The target is the DUF3558 domain-containing protein from Saccharomonospora.

Target sequence: MRNPGLAAALVATAFLTGCSSTPSDGTPTPSSPPTNPPHSTGNQTHGAPRVTDPLAIDPFLQKPCTSLTEKQVTEYLGADAETRPKTDRSAGPSCAWHSDVLSDAQISVTYPQLGDEGLTSIYRNRDKAAYFTEMDSVDGYPTIASSTIDNRDEGECLVTVGTSDSDYVNIDMYLGDGSVGKLDPCEAAHEVATAVIGNIKTANGGK

Starting minibinder sequence: MKKELEEEWKKYENIKDFLLAILKKRKKSKDPDDRNYFQQAKIILMAFEDGINEEILKEYLKEFIEFLS

Folding the sequences together gives this model.
Amino acid sequence: MRNPGLAAALVATAFLTGCSSTPSDGTPTPSSPPTNPPHSTGNQTHGAPRVTDPLAIDPFLQKPCTSLTEKQVTEYLGADAETRPKTDRSAGPSCAWHSDVLSDAQISVTYPQLGDEGLTSIYRNRDKAAYFTEMDSVDGYPTIASSTIDNRDEGECLVTVGTSDSDYVNIDMYLGDGSVGKLDPCEAAHEVATAVIGNIKTANGGK
Amino acid sequence: MKKELEEEWKKYENIKDFLLAILKKRKKSKDPDDRNYFQQAKIILMAFEDGINEEILKEYLKEFIEFLS
Repeated sequence: MRNPGLAAALVATAFLTGCSSTPSDGTPTPSSPPTNPPHSTGNQTHGAPRVTDPLAIDPFLQKPCTSLTEKQVTEYLGADAETRPKTDRSAGPSCAWHSDVLSDAQISVTYPQLGDEGLTSIYRNRDKAAYFTEMDSVDGYPTIASSTIDNRDEGECLVTVGTSDSDYVNIDMYLGDGSVGKLDPCEAAHEVATAVIGNIKTANGGK
Repeated sequence: MKKELEEEWKKYENIKDFLLAILKKRKKSKDPDDRNYFQQAKIILMAFEDGINEEILKEYLKEFIEFLS
């Protein structure tokens, strides 16, 4: 059970708008700053890139198996892939697709609900990761390959895409046995992540 | 299986170290539900912060033991 964000309780601090245009002495020219407040104290994000065009993921918290279309699942895993929704997982709603026919190839997509820091928490802990690699962004969304266990030589890679400064999506890719050692599982996960982000963008108005 | 997991858990000082040990021990599983549970653990460990994530780890541990039992 999750309630709508009580973060809206910040409205009660709307009296902080006591910054009515009360004149402030010594202020040279209070021009309207068009940008967000000073955001570049690097240690607040621990080097995580900002997400400048945030995507809402709420529809996928309800229906995580819509992260990939049937066509995309068939393209990646074949027509007999089994879809396994996992909406009661502790880290967040998830969906897994598995193919017995393609030698246990599997894609798992999770929408972690562990806090509101987005990629910052992962960047803060990067020294504890078994691997941490910044990848090419997915449509401008920051993307990393990182995990606490390194199974890349066995065909598994975890790729994470920041969807906003507070949220991200995690893709766990398992190559089928015939592709292990022949394809890079992190590049395969990145391709899947590109499809997932495309579907999330569609849910955000097709843009 | 549950009894064995509960006995193994007693060897560890904290939930994080136990989860990491299980992930290493079971890394070759091809069971799709195992893999999804392991993704959850990997995500929690990647984002771990003392005092904030520990309740999530406790709930996950309960689920994980029940799942493997």

All structures and binding outcomes here are computed, not measured.

The first variant is Leu20Ala/Gln39Asn/Phe48Leu. In the starting design, the initial template, Leu20 rests on target Ile149, the Phe48 backbone hydrogen-bonds to target Asn125, and Gln39, in helix 3, bonds to target Ser108, Thr110 and Asn170. Predicted affinity is about level, and the template stays. The shorter Asn39 keeps only the Thr110 bond, Ala20 barely reaches Ile149, and Leu48 meets target Leu114. The full Gln39 network may be dispensable.

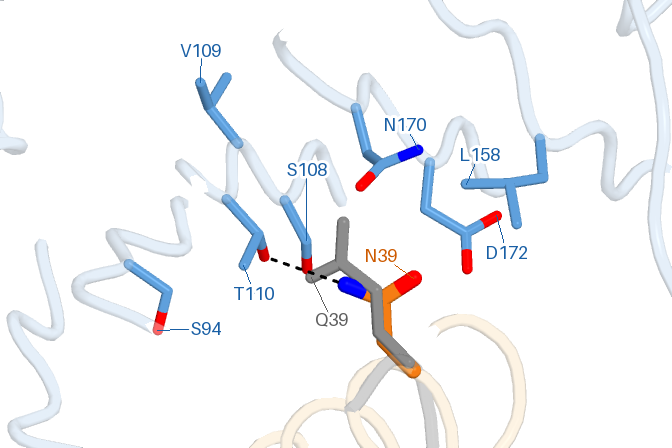
Gln39Asn near target Ser108, Thr110 and Asn170, with the old side chain gray, the new one orange and target residues blue. Dashes in these pictures mark polar contacts in a single prediction; the description keeps to bonds found in a majority of the models.

Pro32Leu/Arg35Leu/Gln39Lys alters helix 3, where Pro32 lies against target Arg84 and His98, and Arg35 engages target Asp104, Gln106 and Tyr174. The variant ranks far lower. The model cannot place it reliably, so no contacts are available to apportion blame.

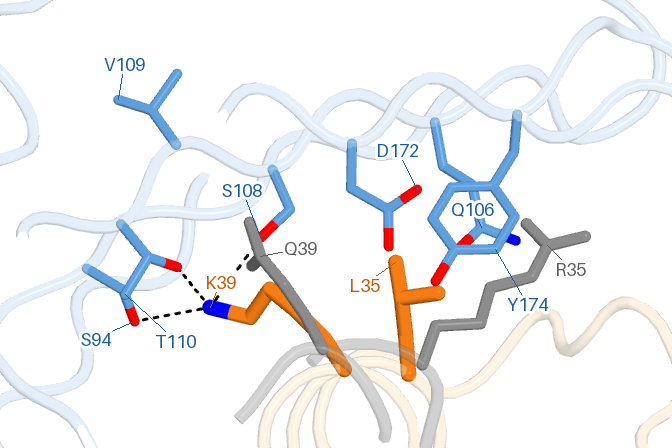
Gln39Lys and Arg35Leu near target Gln106, Asp172 and Tyr174.

Leu20Phe/Pro32Thr/Glu49Ile revisits Leu20 and Pro32 and replaces a loop glutamate paired with target Arg124. It is predicted to weaken binding. Phe20 moves to target Thr148, Thr32 bonds to target His98, and Ile49 lies on target Asn125 and Lys128. A hydrocarbon side chain may suit that polar patch poorly, though its effect is not isolated.

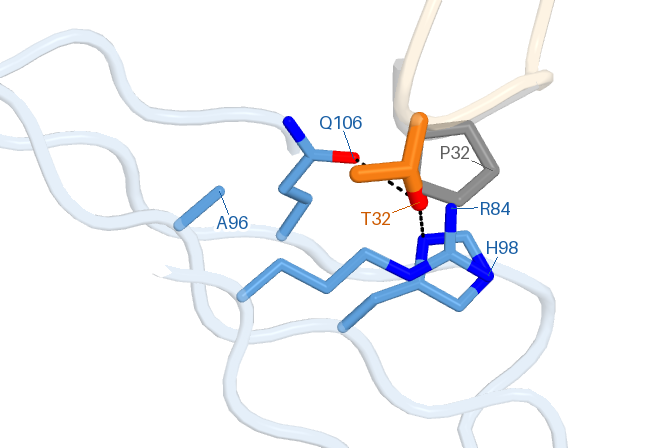
Pro32Thr beside target Arg84, His98 and Gln106.

Gln40Tyr/Lys42Ser/Ile44Leu changes helix 3, where Gln40 bonds to target Ala91, Gly92 and Thr110, Lys42 pairs with target Glu156 and Asp172, and Ile44 touches target Ala91 and Leu114. The ranking hardly moves, and the template is kept. The binder shifts, with Tyr40 against target Arg89 and Ala91 and Ser42 lacking a steady partner. The contacts do not explain why losing these bonds costs so little.

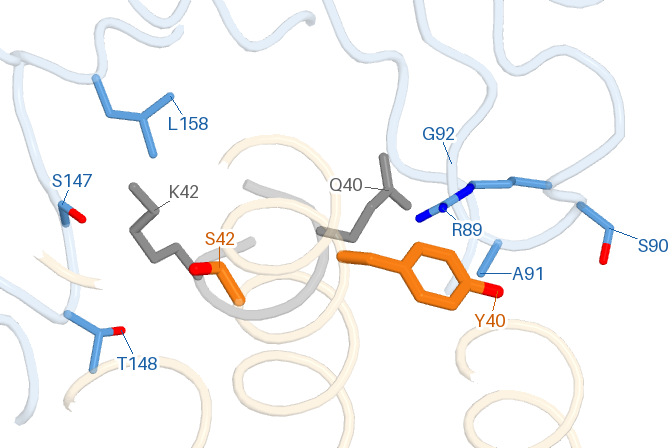
Gln40Tyr and Lys42Ser near target Arg89, Ala91 and Leu158.

Asp33Gln/Gln39Lys/Ile56Thr replaces Gln39 along with an aspartate paired with target Arg84 and Lys86 and a helix 4 isoleucine touching target Leu114. Predicted affinity falls steeply, with no dependable pose. Both unplaced variants share Lys39, suggesting that its long, charged side chain fits badly.

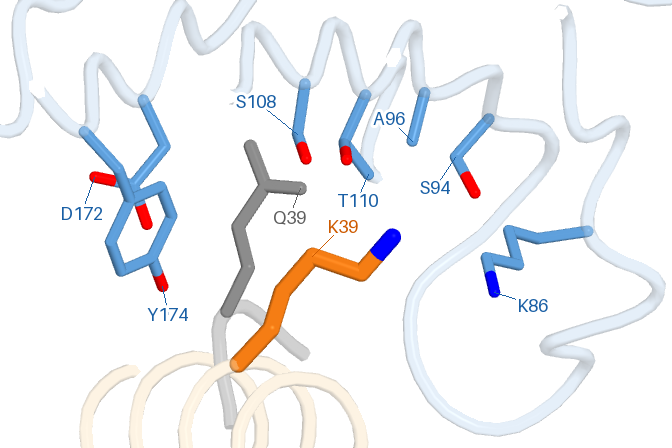
Gln39Lys among target Ser108, Thr110 and Asp172.

Lys27Trp/Gln39Arg/Glu49Arg changes a loop lysine that grazes target Asn151 and Glu154, plus the hydrogen-bonding Gln39 and salt-bridging Glu49. It is predicted to impair binding severely. In a shifted pose, Trp27 packs against Asn151, Glu154 and their neighbors, Arg39 turns toward target Arg84 and Ser94, and Arg49 reaches target Ser146. Arginine may not fit the site that Gln39 fills.

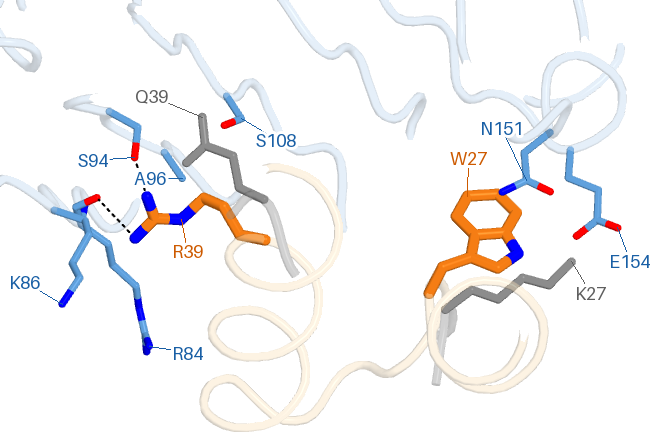
Gln39Arg and Lys27Trp near target Arg84, Ser94 and Glu154, with the old binder laid onto the new pose.

Lys16Phe/Gln39Gly/Glu49Lys removes the Gln39 side chain, reverses the charge facing target Arg124, and replaces a helix 2 lysine near target Lys128. Predicted binding is essentially unchanged, and nothing carries forward. Phe16 rests on Lys128, Gly39 makes little contact, and Lys49 sits by the like-charged Arg124. Emptying position 39 seems easier than charging it, although relief of repulsion at position 16 could mask a cost.

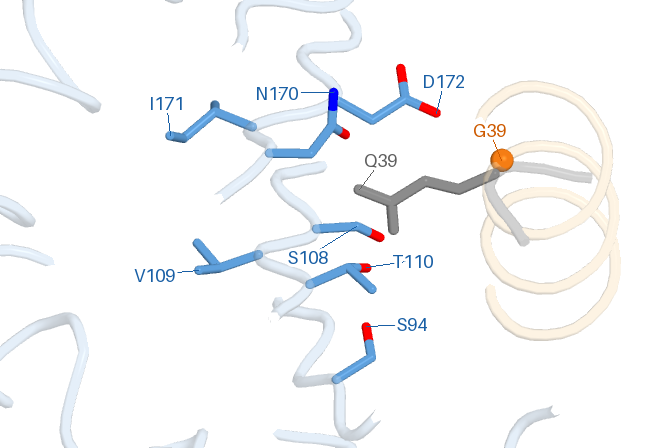
Gln39Gly near target Ser108, Asn170 and Asp172.

Arg35His/Gln39Ser/Glu63Trp shortens the side chains bonded to target Gln106 and Thr110 and replaces a helix 4 glutamate bonded to target Ser90. This variant ranks lower. His35 retains Gln106, Ser39 bonds to target Asp172 and Tyr174, and Trp63 leans on target Arg89. Lost bonds to the target's Asp104 backbone and Ser90 may contribute.

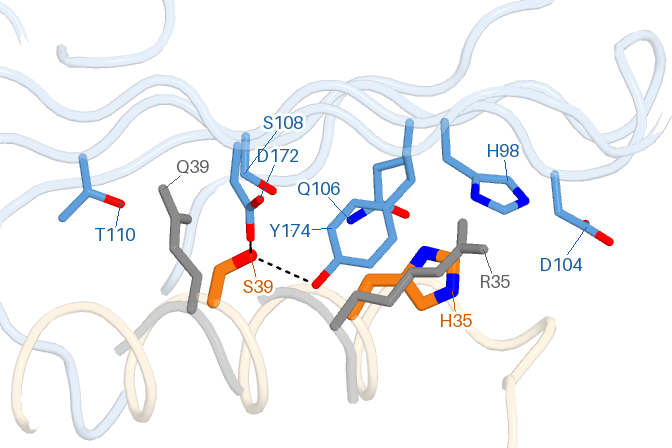
Gln39Ser and Arg35His near target Asp104, Gln106 and Tyr174.

In helix 4, Glu59Asp/Tyr60Arg changes a glutamate that skims target Ser90 and a tyrosine that rests on it. Predicted affinity holds about steady, leaving the template in place. Asp59 has no lasting contact, while Arg60 bonds to the backbone of target Ser90 and Gln113 and touches Leu114, perhaps an even exchange for the ring's packing.

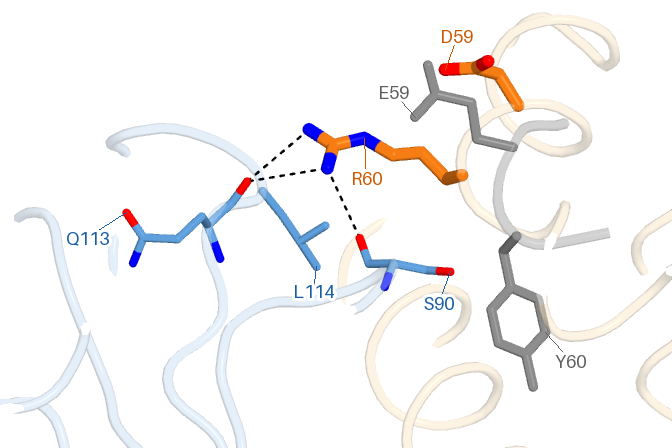
Tyr60Arg and Glu59Asp near target Ser90, Gln113 and Leu114.

Glu4Asp/Met46Gln changes a residue with no steady target contact and a helix 3 methionine lying against target Ile122, Ser146 and Ser147. It is predicted to strengthen binding and becomes the template. Gln46 only brushes the target, while binder Ile43 and Ala47 gain packing on target Leu114. An amide may suit this partly polar site, but the contacts offer no clear explanation, and neither substitution is tested alone.

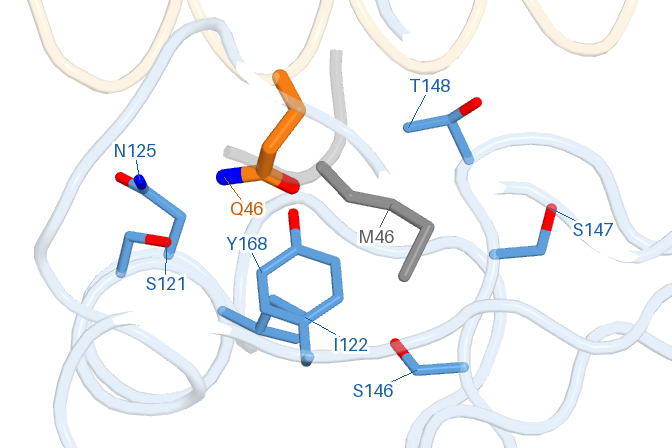
Met46Gln among target Ile122, Asn125 and Ser146.

Lys27Leu/Leu45Ser/Tyr60Glu replaces residues that, in the new template, touch target Asn151, Thr148 and the Ser90, Ala91 and Leu114 patch, respectively. Predicted affinity falls sharply. Leu27 moves to target Ile149, Ser45 bonds to Thr148, and Glu60 loses steady contact. Reduced nonpolar packing at positions 45 and 60 is a plausible cause.

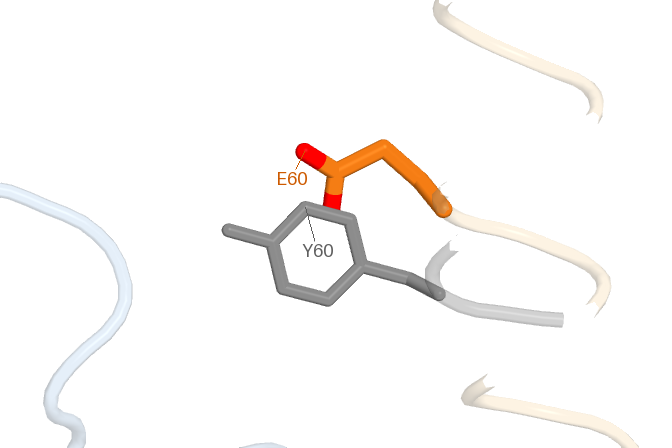
Tyr60Glu, with the old binder laid onto the new pose and no target residue close enough to draw.

Gln39Asp/Glu49Leu/Tyr60Lys again replaces Tyr60, along with Gln39, now against target Asp172, and Glu49, now paired with target Lys128. It is predicted to diminish binding greatly. Asp39 forms hydrogen bonds but sits near the target's acidic Glu156 and Asp172, where repulsion is likely. Leu49 gives up the salt bridge, and Lys60 bonds to the backbone of target Arg89 and Ser90.

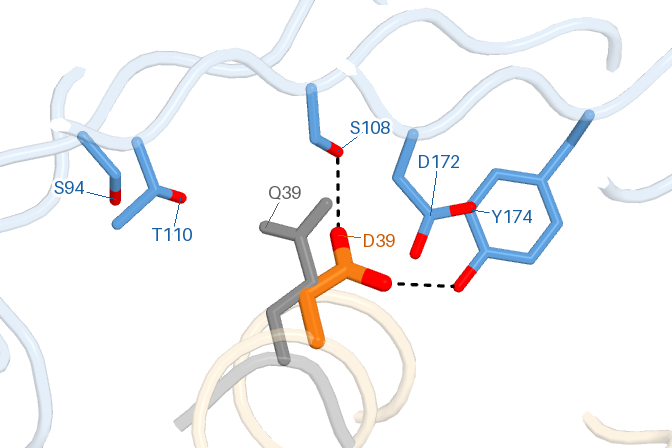
Gln39Asp beside target Ser108, Asp172 and Tyr174.

Arg35His/Asn36Ala/Glu63Arg alters residues that bond to target Asp104 and Gln106, bond to target Ser94, and rest on target Arg89, respectively. It ranks lower than the template. His35 loses the Asp104 bond, Ala36 loses Ser94, and Arg63 scarcely meets the similarly charged Arg89. Both His35 variants rank lower, hinting that this position needs a longer reach.

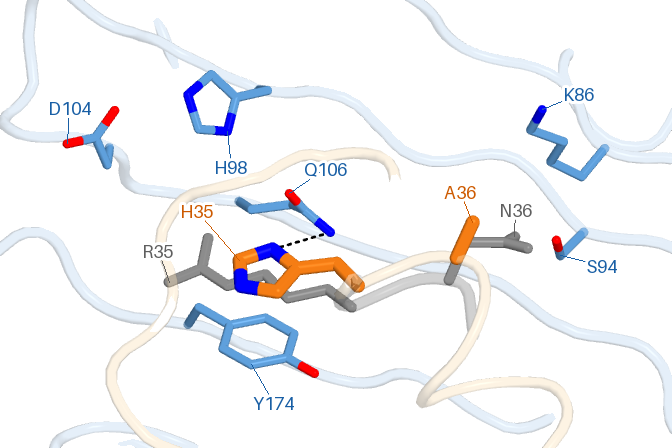
Arg35His and Asn36Ala near target Lys86, Ser94 and Asp104.

Leu5Tyr/Arg35Lys/Asn36Glu changes Leu5, off the interface, Arg35, bonded to target Asp104 and Gln106, and Asn36, which meets target Lys86 and Ser94. Predicted affinity rises, and all three substitutions enter the template. Lys35 keeps the Asp104 backbone bond, while Glu36 forms salt bridges with target Arg84 and Lys86. Matching an acid to this basic patch is the likeliest reason, though no variant isolates it.

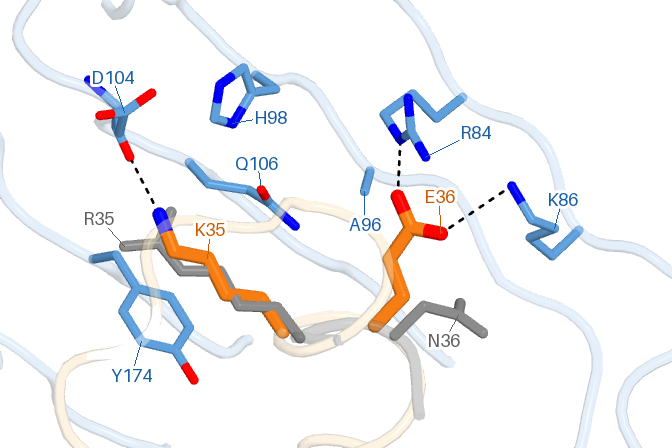
Arg35Lys and Asn36Glu near target Arg84, Lys86 and Asp104.

Lys35Arg/Gln46Arg/Tyr60Arg starts from a model in which Lys35 bonds to target Asp104, Gln46 bonds to target Ser146 and Asn170, and Tyr60 grazes target Ser90. The variant ranks about the same and is not adopted. Arg35 regains the bond to target Gln106, Arg46 adds one to target Thr160, and Arg60 touches target Leu114. The cost of partly burying a charge may offset the added bonds.

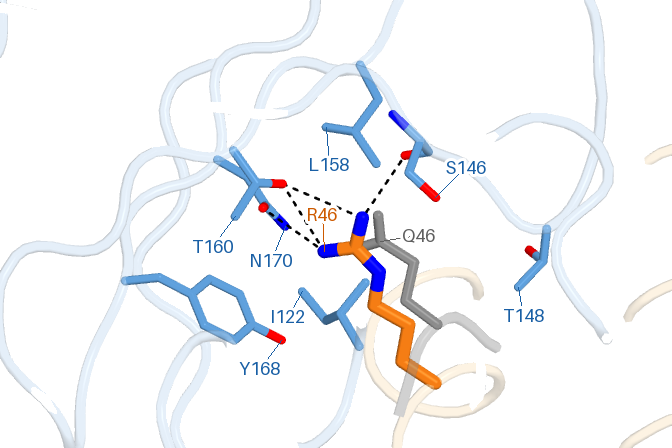
Gln46Arg among target Ser146, Thr160 and Asn170.

Lys27Arg/Tyr60Lys changes residues in only glancing contact, Lys27 with target Asn151 and Glu154, and Tyr60 with target Ser90. It is predicted to weaken binding substantially. Yet Arg27 pairs with target Asp153 and Glu154, and Lys60 lies on target Ser90 and Leu114. Helix 2 loses some packing on target Thr148 and Ile149, but the contacts do not readily explain so large a drop.

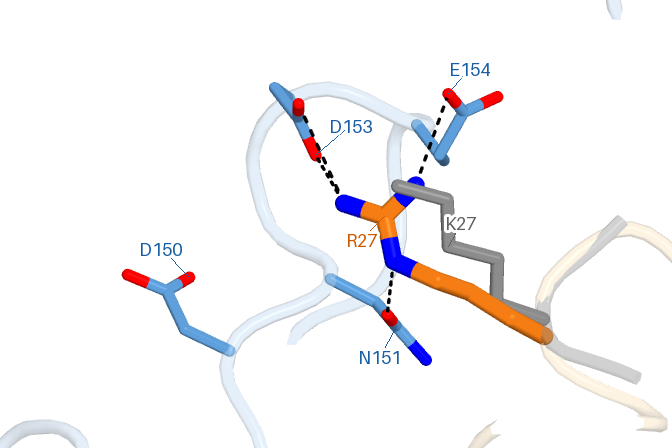
Lys27Arg beside target Asn151, Asp153 and Glu154.

Lys28Arg/Leu45Ser/Glu63Phe replaces a loop lysine paired with target Glu154, the leucine on target Thr148, and a glutamate now bonded to target Arg89 and Ser90. The variant ranks much lower. Arg28 pairs with target Asp177 instead, Ser45 bonds to Thr148, and Phe63 keeps only packing on Arg89. Both Ser45 variants fare poorly, suggesting that a hydrogen bond cannot replace leucine's bulk, though losing Glu63 may also matter.

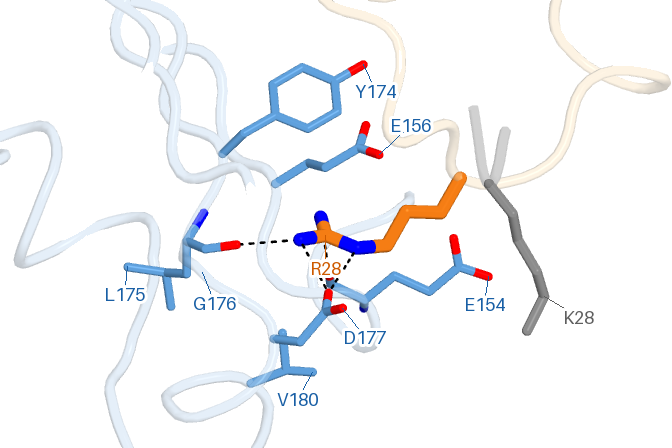
Lys28Arg near target Glu154, Leu175 and Asp177.

Lys2Tyr/Glu49Leu changes a lysine with no steady target partner and the glutamate paired with target Lys128. Predicted affinity falls. Tyr2 stays off the interface, and Leu49 lies against target Asn125, Lys128 and Thr148. Because the earlier Lys49 variant holds level, the cause may be lost polarity more than the lost salt bridge itself.

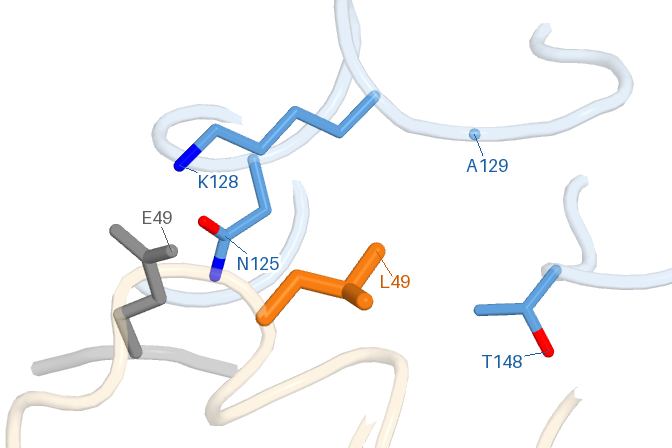
Glu49Leu near target Asn125, Lys128 and Thr148, with the old binder laid onto the new pose.

The best design overall carries Glu4Asp/Leu5Tyr/Arg35Lys/Asn36Glu/Met46Gln. It ranks higher than the start, and its interface is predicted with confidence.

Final sequence: MKKDYEEEWKKYENIKDFLLAILKKRKKSKDPDDKEYFQQAKIILQAFEDGINEEILKEYLKEFIEFLS

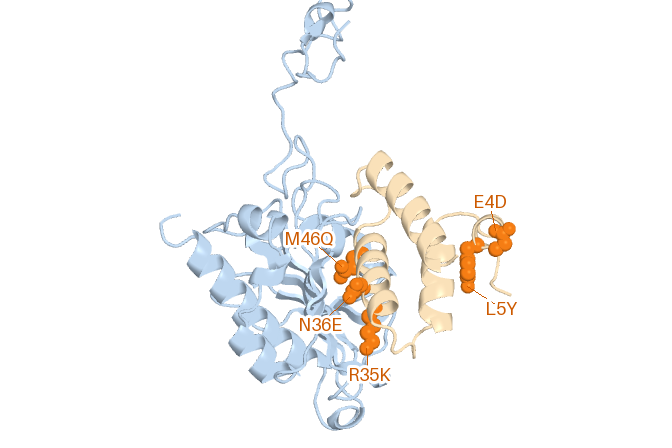
The final complex, with the target pale blue, the binder pale orange and side chains that differ from the start as orange spheres.

The predictions favor an interface carried by binder helix 3, with charges matched locally. Acids at positions 33 and 36 face the target's Arg84 and Lys86 patch, and lysine or arginine at 35 reaches the backbone of target Asp104. Position 39 is best left uncharged, while 46 accommodates a long polar side chain, glutamine or arginine. Nonpolar Ile43 and Leu45 supply packing around target Pro112 and Thr148, respectively. Beyond that helix, the favored designs keep a charged residue at 49 and glutamate at 63, beside target Arg89 and Ser90, and accept tyrosine or arginine at 60.

The predictions disfavor variants with a charge at binder position 39, histidine at 35, serine at 45, a hydrophobic residue at 49, lysine or glutamate at 60, or a replacement for Lys27 or Pro32. These preferences are inferred from substitutions made in combination, and additional modelled contacts do not by themselves mean higher predicted affinity.